# A nanobody interface with phosphoribosyl-ATP pyrophosphatase

Target, phosphoribosyl-ATP pyrophosphatase from Alkalilimnicola ehrlichii: MSEQRDILKALAEVLEERRQADPATSYVAKLHHKGLDAILKKVGEEATEAVVAAKGGDRSQVIYETADLWFHSLIMLSACDAGPDDVLAELERRFGLSGIDEKAARNGQ

Starting binder, a 123-residue nanobody: QVQLQESGGGLVQAGGSLRVSCAASGRTDFIRVIAWFRQAPGKEREFLAAMSRDGSTKYGDSVRGRFTISRDYAKNSVDLQLDGLRPEDTAVYYCAAALPGGLKGVEDYADYWGQGTQVTVSS

A model of the two together, with the target as the first chain:
């Protein structure tokens, strides 16, 4: 497994742990306590910041704001009982289909 | 687990100085921001200063120019130098840590808190 996937998995595990913390003191617990709409608002806000950074042309800022977007996306996935591995598996499935005979996928039996 | 430990509090006369230190231990690889707050009895917790892992800093309006945040690489701590202390600076000073995120809204992103260290400024 690549070290980059290890980082996403490790972060998702930390975020699951902090989900159980006291909402009065933990940001992650507070977001989950407020509910899905609060989490989704943060995802939308960070997506906007990433777009603005990209239009500004600053490479470091694009990476920074994209990391914030990914961070909140992991919280969203957690709220939906999913994790980064589920997203990566879906992307791998799509890549395989686009690189292989589409008619042979799963239905070639 | 992340543990945060403050040190350096104490009693000081008005006009004096103190240095408070925050040491983090445990799974600190995901800690991006260390921040200092204070809380006086009967008051809301107040943001003082924060330092990101990249060295970027942010200060609260009320303490700009009197307090200085710095990283001590030898001790692996984030310190707050408190200069020109006044009786109204009397409070419990807390270290807090935030998971990955920017300095904007650091109070909202704080996820781990220390036990606090008492600073008392006598007239």
């Amino acid at each position: 497994m690549s070290e980059q996937r290890d980082i996403l998995k490790a972060l998702a595990e930390v975020l699951e742990e902090r989900r159980q913390a006291d909402p009065a003191t933990s940001y992650v617990a507070k977001l989950h306590h407020k509910g899905l709409d609060a989490i989704l608002k943060k995802v939308g806000e960070e997506a906007t910041e990433a777009v603005v950074a990209a239009k500004g042309g600053d490479r470091s800022q694009v990476i920074y704001e994209t990391a914030d977007l990914w961070f909140h996306s992991l919280i969203m996935l957690s709220a939906c009982d999913a994790g980064p591995d589920d997203v990566l598996a879906e992307l791998e499935r799509r890549f395989g289909l686009s690189g292989i005979d589409e008619k042979a996928a799963r239905n070639g039996q | 687990q992340v543990q945060l430990q403050e040190s350096g509090g104490g009693l000081v006369q008005a006009g004096g100085s103190l240095r408070v230190s925050c040491a983090a231990s445990g799974r600190t690889d995901f800690i991006r921001v260390i921040a200092w707050f204070r809380q006086a009895p009967g008051k809301e917790r107040e943001f003082l200063a924060a330092m990101s892992r990249d060295g970027s800093t942010k200060y609260g309006d009320s303490v700009r120019g009197r307090f200085t945040i710095s990283r001590d690489y030898a001790k692996n701590s984030v310190d707050l130098q408190l200069d020109g202390l006044r009786p109204e600076d009397t409070a419990v000073y807390y270290c807090a840590a935030a998971l990955p995120g920017g300095l904007k809204g650091v109070e909202d992103y704080a996820d781990y808190w220390g036990q606090g260290t008492q600073v008392t400024v006598s007239s």

The site was mostly helical. Binder Phe30, in CDR1, lay against target Ala10, Leu11 and Val14, while Leu99 and Pro100, in CDR3, covered target Phe71. Further along CDR3, residues 109 to 112 met a more polar surface that included target Arg18, Ser26, Tyr27 and Lys42, and framework Trp113 rested on target Thr25.

All structures and binding effects described here were computed, and none was measured in an experiment. Numbering runs sequentially along each chain, without an antibody scheme, and residues belong to the binder unless labelled as the target's. Each variant was made from, and compared with, the working design, meaning the best sequence up to that point.

## CDR3 at target Phe71 and Tyr27

Leu99Val + Gly102Pro lowered predicted affinity. Leu99 had packed against target Val14 and Phe71, and Gly102 had grazed target Tyr64 and Asp68. The variant could not be placed reliably on the target, so its contacts offered no explanation, though a shorter side chain or a stiffer loop might have been responsible.

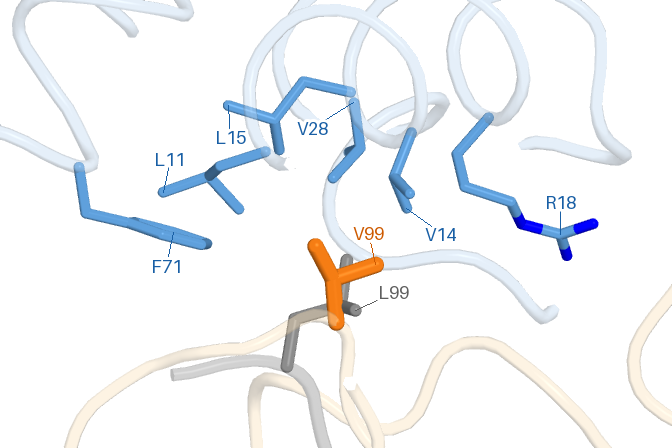
Leu99Val near target Val14 and Phe71, with the old side chain in gray, the new one in orange and target residues in blue. Each close-up shows one of several predicted models, with close polar atoms joined by dashes; a bond that most other predictions lack is treated as absent in the text.

Leu99Ile + Pro100Val was predicted to be beneficial and became the working design. Ile99 touched its surroundings only lightly, but Val100 kept proline's contact with target Phe71 and added target Tyr27. Elsewhere, the Gln1 backbone hydrogen-bonded to target Glu17, and Arg32 formed a salt bridge with target Asp68. Valine may have fitted the aromatic surface better, although neither mutation was tested alone.

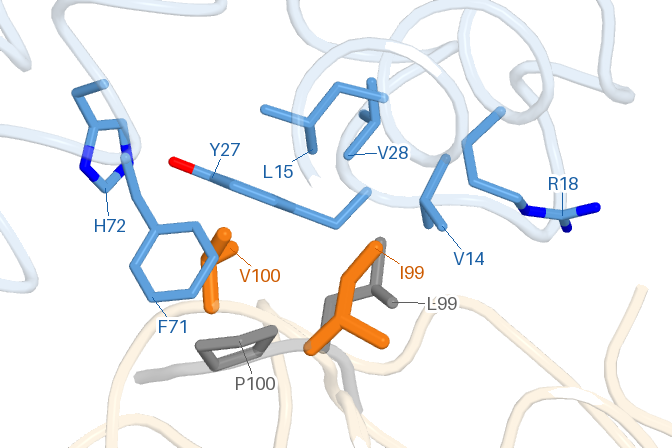
Leu99Ile + Pro100Val beside target Val14, Tyr27 and Phe71.

Val100Ile + Ala110Glu was less likely to bind, by the model. Ile100 met the same target rings as valine, and Glu110 preserved the main-chain hydrogen bond to target Tyr27. Arg32 lost its salt bridge, but the contacts at the mutated positions did not explain the decline.

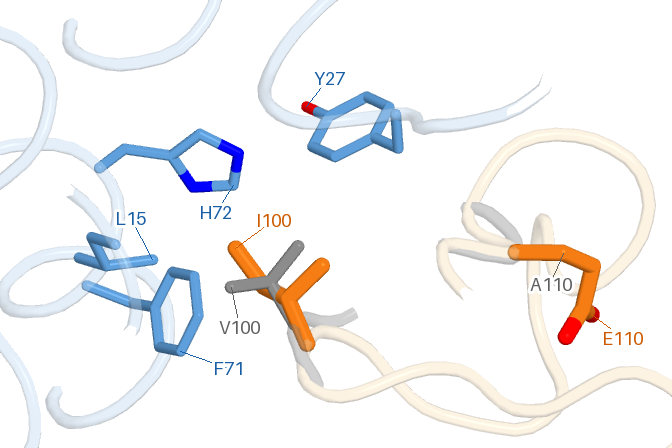
Val100Ile + Ala110Glu with target Tyr27, Phe71 and His72.

Asp108Glu + Ala110Ile raised predicted affinity, and both mutations were carried forward. Asp108 had only skimmed target Tyr27 and Lys30, whereas glutamate, longer by a methylene group, packed against that tyrosine. Ile110 retained the backbone bond. The added reach may have helped, and the gain came even though the Arg32 salt bridge disappeared here too.

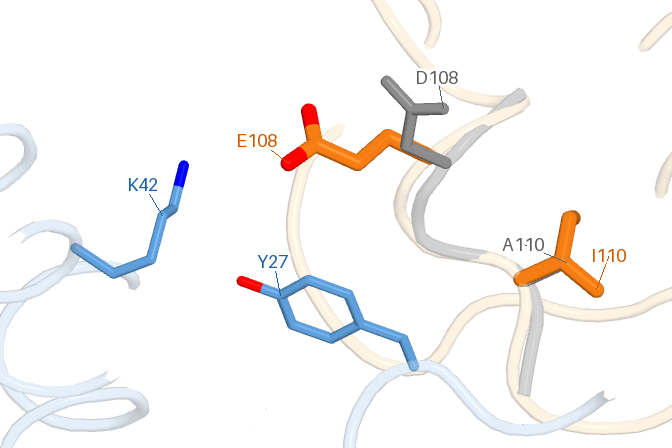
Asp108Glu + Ala110Ile near target Tyr27 and Lys42.

Ile99Glu + Ile110Tyr was predicted to be strongly deleterious. Ile99 had rested on target Phe71 and Ile110 had bonded to the target backbone, but no dependable structure emerged for the new complex. Burying a carboxylate against a nonpolar surface is costly and was a plausible cause, though the bulky tyrosine could have contributed.

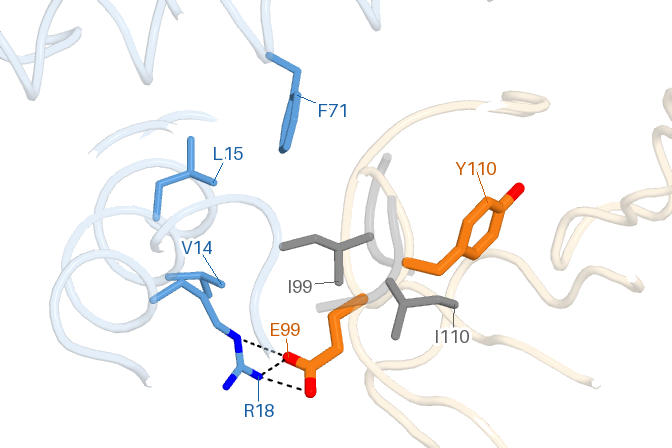
Ile99Glu + Ile110Tyr with target Val14, Leu15, Arg18 and Phe71.

## The aromatic residues of CDR1 and CDR3

With Phe30Leu + Tyr112Arg, predicted affinity was lower. Leu30 kept target Val14 but no longer reached target Ala10 and Leu11. Arg112 gained a salt bridge to target Glu17, yet brought a positive charge close to target Arg18, where tyrosine had packed. Reduced nonpolar coverage and repulsion were both possible costs.

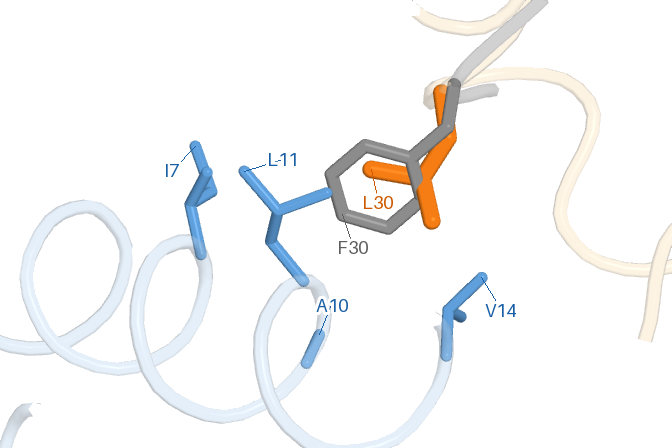
Phe30Leu beside target Ile7, Ala10, Leu11 and Val14.

Tyr109Ile + Tyr112Met made binding less likely in the model. The new side chains still lay against target Tyr27 and Arg18, respectively, but isoleucine could not reproduce the hydrogen bond from Tyr109 to target Lys42. Neighbouring Glu108 and Asp111 also lost some packing. Hydrophobic contact alone seemed an incomplete substitute for these tyrosines.

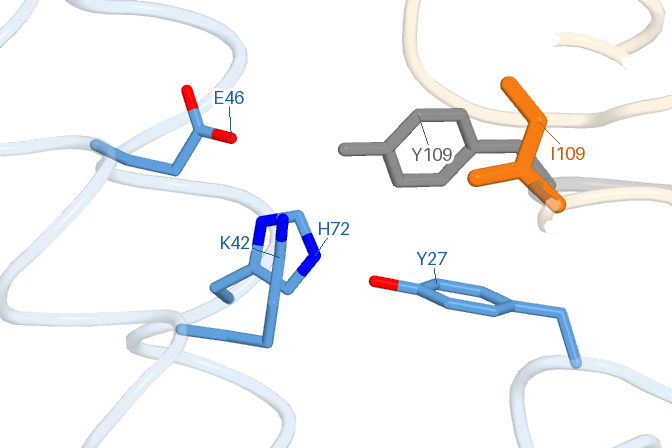
Tyr109Ile among target Tyr27, Lys42, Glu46 and His72.

The prediction for Ile110Leu + Tyr112Asn was deleterious. Leu110 maintained the backbone bond to target Tyr27, while the short Asn112 scarcely reached target Arg18. Losing the broad tyrosine face against that arginine may have outweighed a new hydrogen bond from binder Arg27 to the backbone of target Ala10.

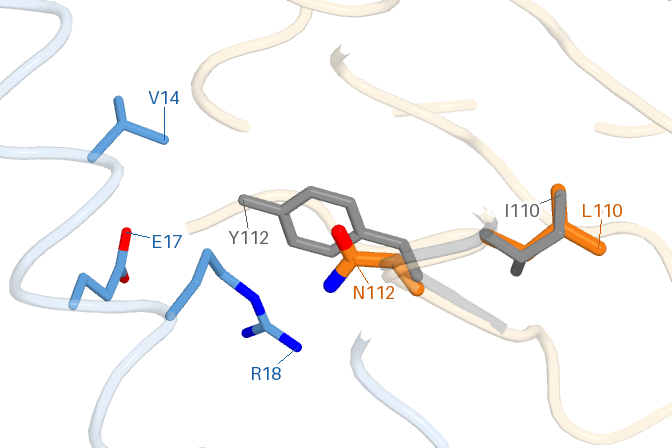
Ile110Leu + Tyr112Asn with target Val14, Glu17 and Arg18.

## The surface around target Tyr64 and Asp68

Ile99Met + Gly101Leu was predicted to be neutral and was not retained. Met99 added target Val14 to the contact with target Phe71, and Arg32 and Glu108 gained salt bridges. However, the backbone hydrogen bonds from Gly101 to target Tyr64 and Asp68 vanished, as did bonds made by Gly102 and Tyr109. Gains and losses appeared to cancel.

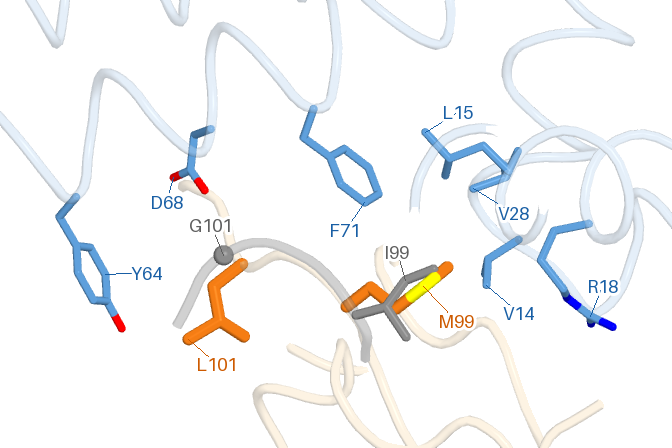
Ile99Met + Gly101Leu near target Val14, Tyr64, Asp68 and Phe71.

Predicted affinity fell sharply with Gly101Trp + Tyr109Asp. Trp101 leaned on target Tyr64, but the backbone bonds at positions 101 and 102 were gone. Asp109 hardly touched target Tyr27 and made no bond to target Lys42. Crowding a glycine position while removing an aromatic contact probably disturbed both parts of CDR3.

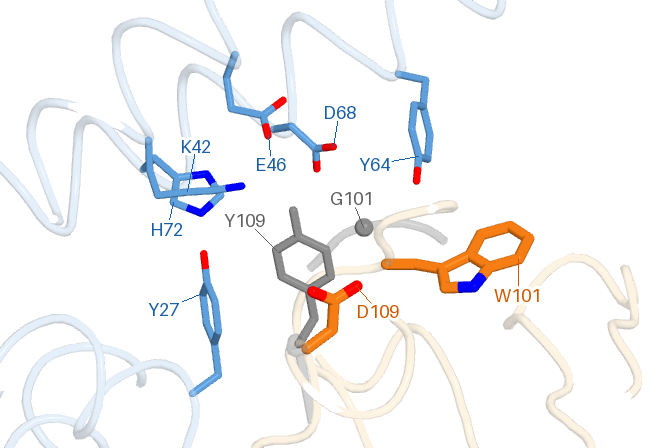
Gly101Trp + Tyr109Asp with target Tyr27, Lys42, Tyr64 and Asp68.

Arg32Leu + Ile99Leu was more likely to bind, by the model, and became the working design. Position 32, in CDR1, had no persistent target contact before or after, and the restored Leu99 met target Phe71 as isoleucine had. The gains lay elsewhere: Val100 reached target His72, and Glu108 formed a salt bridge with target Lys42. This suggested an indirect adjustment of CDR3, which could not be assigned to either mutation.

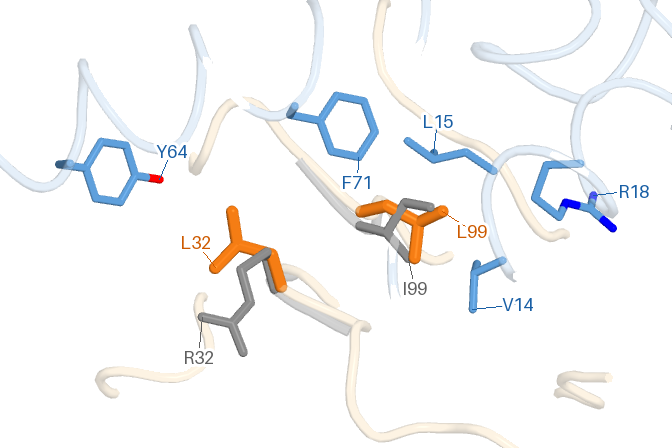
Arg32Leu + Ile99Leu with target Val14, Tyr64 and Phe71.

Leu32Asn + Val100Ile gave much lower predicted affinity. Asn32, like leucine, made no lasting contact. Val100 had nestled among target Tyr27, Asp68, Phe71 and His72, but Ile100 kept only the phenylalanine, and the Gly102 hydrogen bond and Glu108 salt bridge were lost. Both variants carrying Ile100 had fared poorly, suggesting limited room, although each included another mutation.

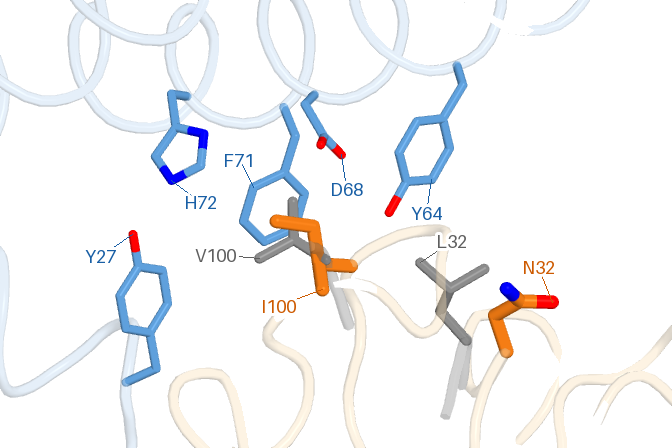
Leu32Asn + Val100Ile with target Tyr27, Asp68, Phe71 and His72.

## Polar contacts at target Arg18 and Lys42

Leu32Arg + Asp111Asn was predicted to be deleterious. Asp111 had formed a salt bridge with target Arg18 and hydrogen bonds to target Ser26 and the backbone of target Tyr27 and Val28. Asparagine, similar in shape but uncharged, lost the salt bridge and the bond to target Tyr27. The charge probably mattered, although Arg32, which only brushed target Tyr64, might have acted indirectly.

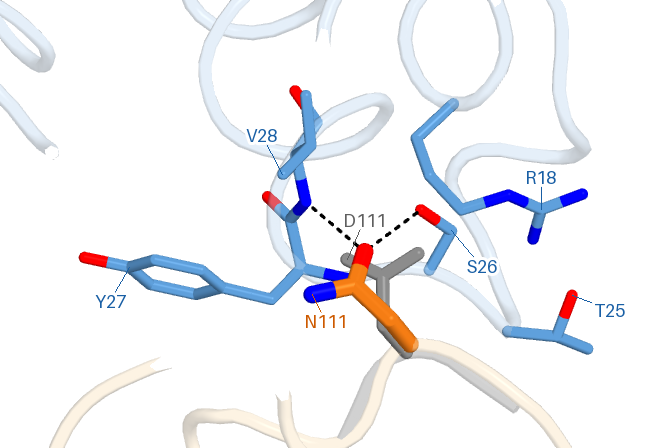
Asp111Asn beside target Arg18, Ser26, Tyr27 and Val28.

The model judged Leu99Ile + Tyr112Ser less likely to bind. Ile99 stayed on target Phe71, but Ser112 was left with glancing contacts to target Arg18 and Thr25. Val100 lost target His72, while Gly101 gained a backbone bond to target Asp68. As with asparagine, a small residue at 112 seemed to cover the arginine poorly.

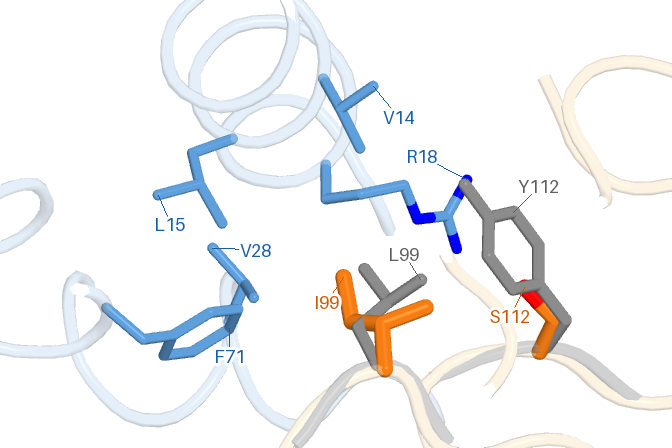
Leu99Ile + Tyr112Ser with target Val14, Arg18 and Phe71.

Gly101Asn + Tyr109His reduced predicted affinity. His109 kept a ring against target Tyr27 but lacked the hydrogen bond to target Lys42, perhaps because it was shorter. Asn101 gained packing on target Tyr64, yet Gly102 lost its bond to that residue and Val100 drew away from target Asp68 and His72.

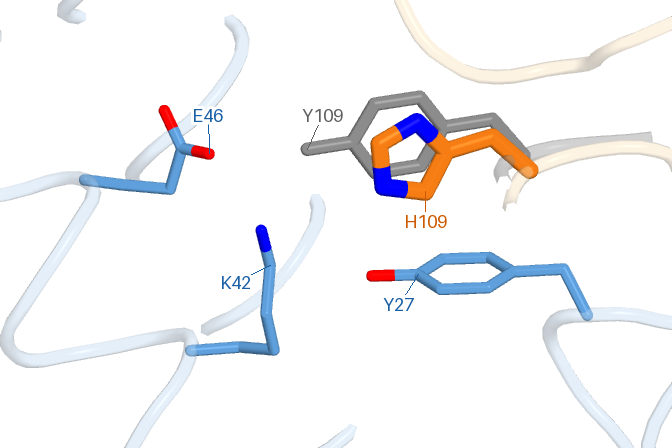
Tyr109His near target Tyr27, Lys42 and Glu46.

## Across the CDR1 and CDR3 footprint

For Phe30Trp + Tyr112Gln, predicted affinity was lower. Trp30 covered target Ile7, Ala10, Leu11 and Val14, just as phenylalanine had. Gln112 stayed against target Arg18 and even added a hydrogen bond, while Asp111 lost its packing on target Val28. These modest differences did not clearly account for the result.

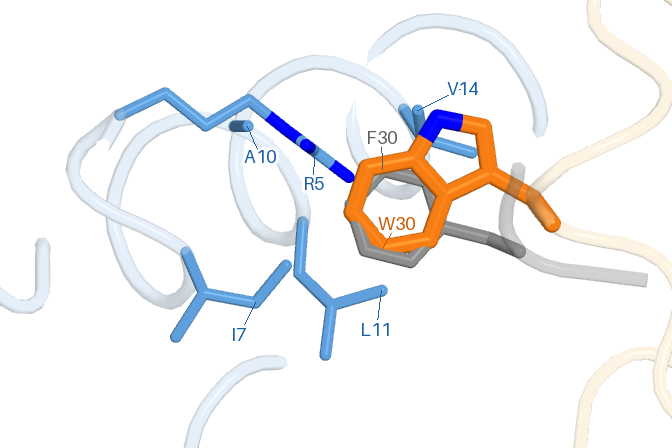
Phe30Trp beside target Ile7, Ala10, Leu11 and Val14.

Arg27Leu + Asp111Leu was far less likely to bind, by the model. Binder Arg27, in CDR1, had formed salt bridges with target Glu13 and Glu17, whereas Leu27 merely grazed target Val14. Leu111 found nonpolar contacts but gave up aspartate's salt bridge and side-chain hydrogen bonds, and Leu99 and Val100 lost packing. Hydrophobic bulk apparently could not replace the charge pairing.

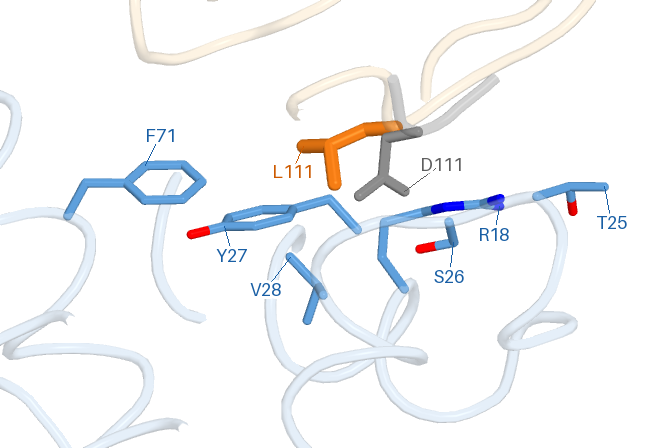
Asp111Leu among target Arg18, Tyr27, Val28 and Phe71.

Phe30Thr + Asp111Tyr caused a large drop in predicted affinity. The modelled complex was too uncertain for its contacts to be read. Threonine was probably too small for the hydrophobic patch under Phe30, and tyrosine poorly suited to the compact polar site of Asp111.

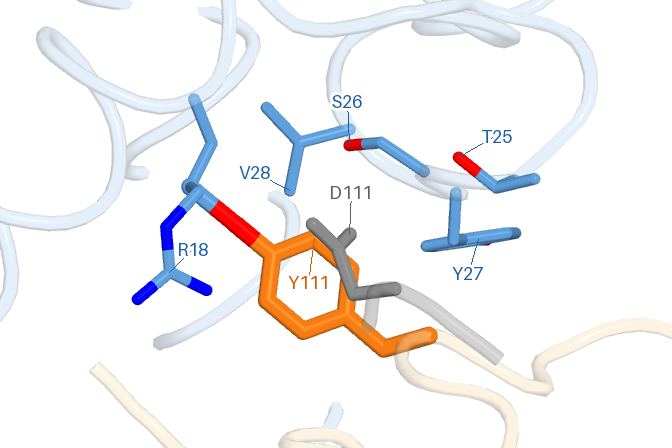
Asp111Tyr with target Arg18, Ser26, Tyr27 and Val28.

Gly101Thr + Tyr109Arg was predicted to be deleterious. Thr101, like glycine, made only faint contact. Arg109 remained on target Tyr27 and formed salt bridges with target Glu46 and Asp68, but placed a like charge beside target Lys42, tyrosine's former partner. Val100 also lost much of its packing. These costs seemed to exceed the gains, which included a salt bridge from Lys104 to target Glu49.

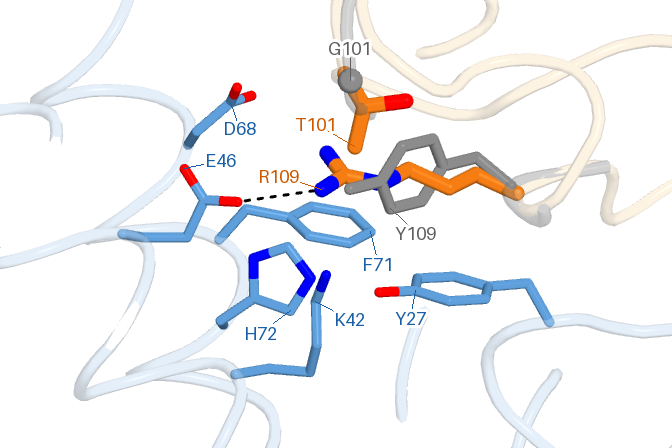
Gly101Thr + Tyr109Arg with target Tyr27, Lys42, Glu46 and Asp68.

## The whole interface

The best design overall was the one produced by Arg32Leu + Ile99Leu. It differed from the start by Arg32Leu + Pro100Val + Asp108Glu + Ala110Ile, with position 99 back at leucine. Its predicted affinity was much higher than that of the starting binder, and its interface was modelled with confidence.

Final sequence: QVQLQESGGGLVQAGGSLRVSCAASGRTDFILVIAWFRQAPGKEREFLAAMSRDGSTKYGDSVRGRFTISRDYAKNSVDLQLDGLRPEDTAVYYCAAALVGGLKGVEEYIDYWGQGTQVTVSS

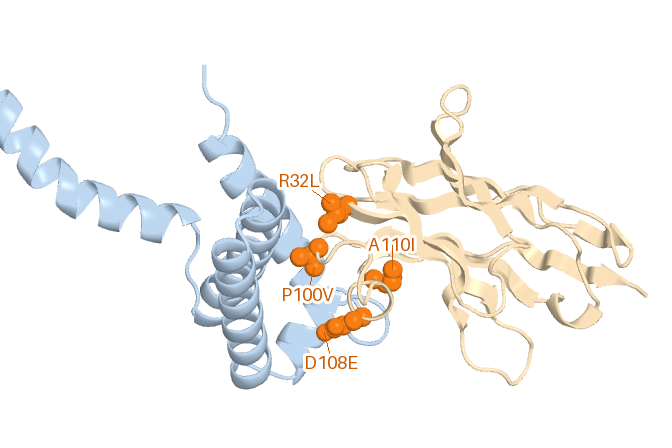
The final complex, with the target in pale blue, the binder in pale orange and the side chains that differ from the start as orange spheres.

Because mutations came in pairs, the preferences at single positions remained inferences. The predictions favored a closely fitted aliphatic pair on target Phe71, with leucine at 99 and valine at 100, followed by glycines at 101 and 102. In CDR1 they favored Phe30 on the hydrophobic helix face, Arg27 beside target Glu13 and Glu17, and leucine at 32 despite its lack of steady contact.

On the polar side, they favored aspartate at 111 for target Arg18 and the nearby backbone, glutamate at 108 for target Lys42, and tyrosines at 109 and 112, the first spanning target Tyr27 and Lys42 and the second covering target Arg18. Ile110 bonded through its backbone, and Trp113, never varied, held target Thr25.

The predictions argued against a negative charge at 99, extra bulk at 100, smaller residues at 30 or 112, positive charges beside target Arg18 or Lys42, and any loss of the carboxylate at 111. Designs that kept this fitted packing and polar network fared better in the model than those that traded part of it for new salt bridges.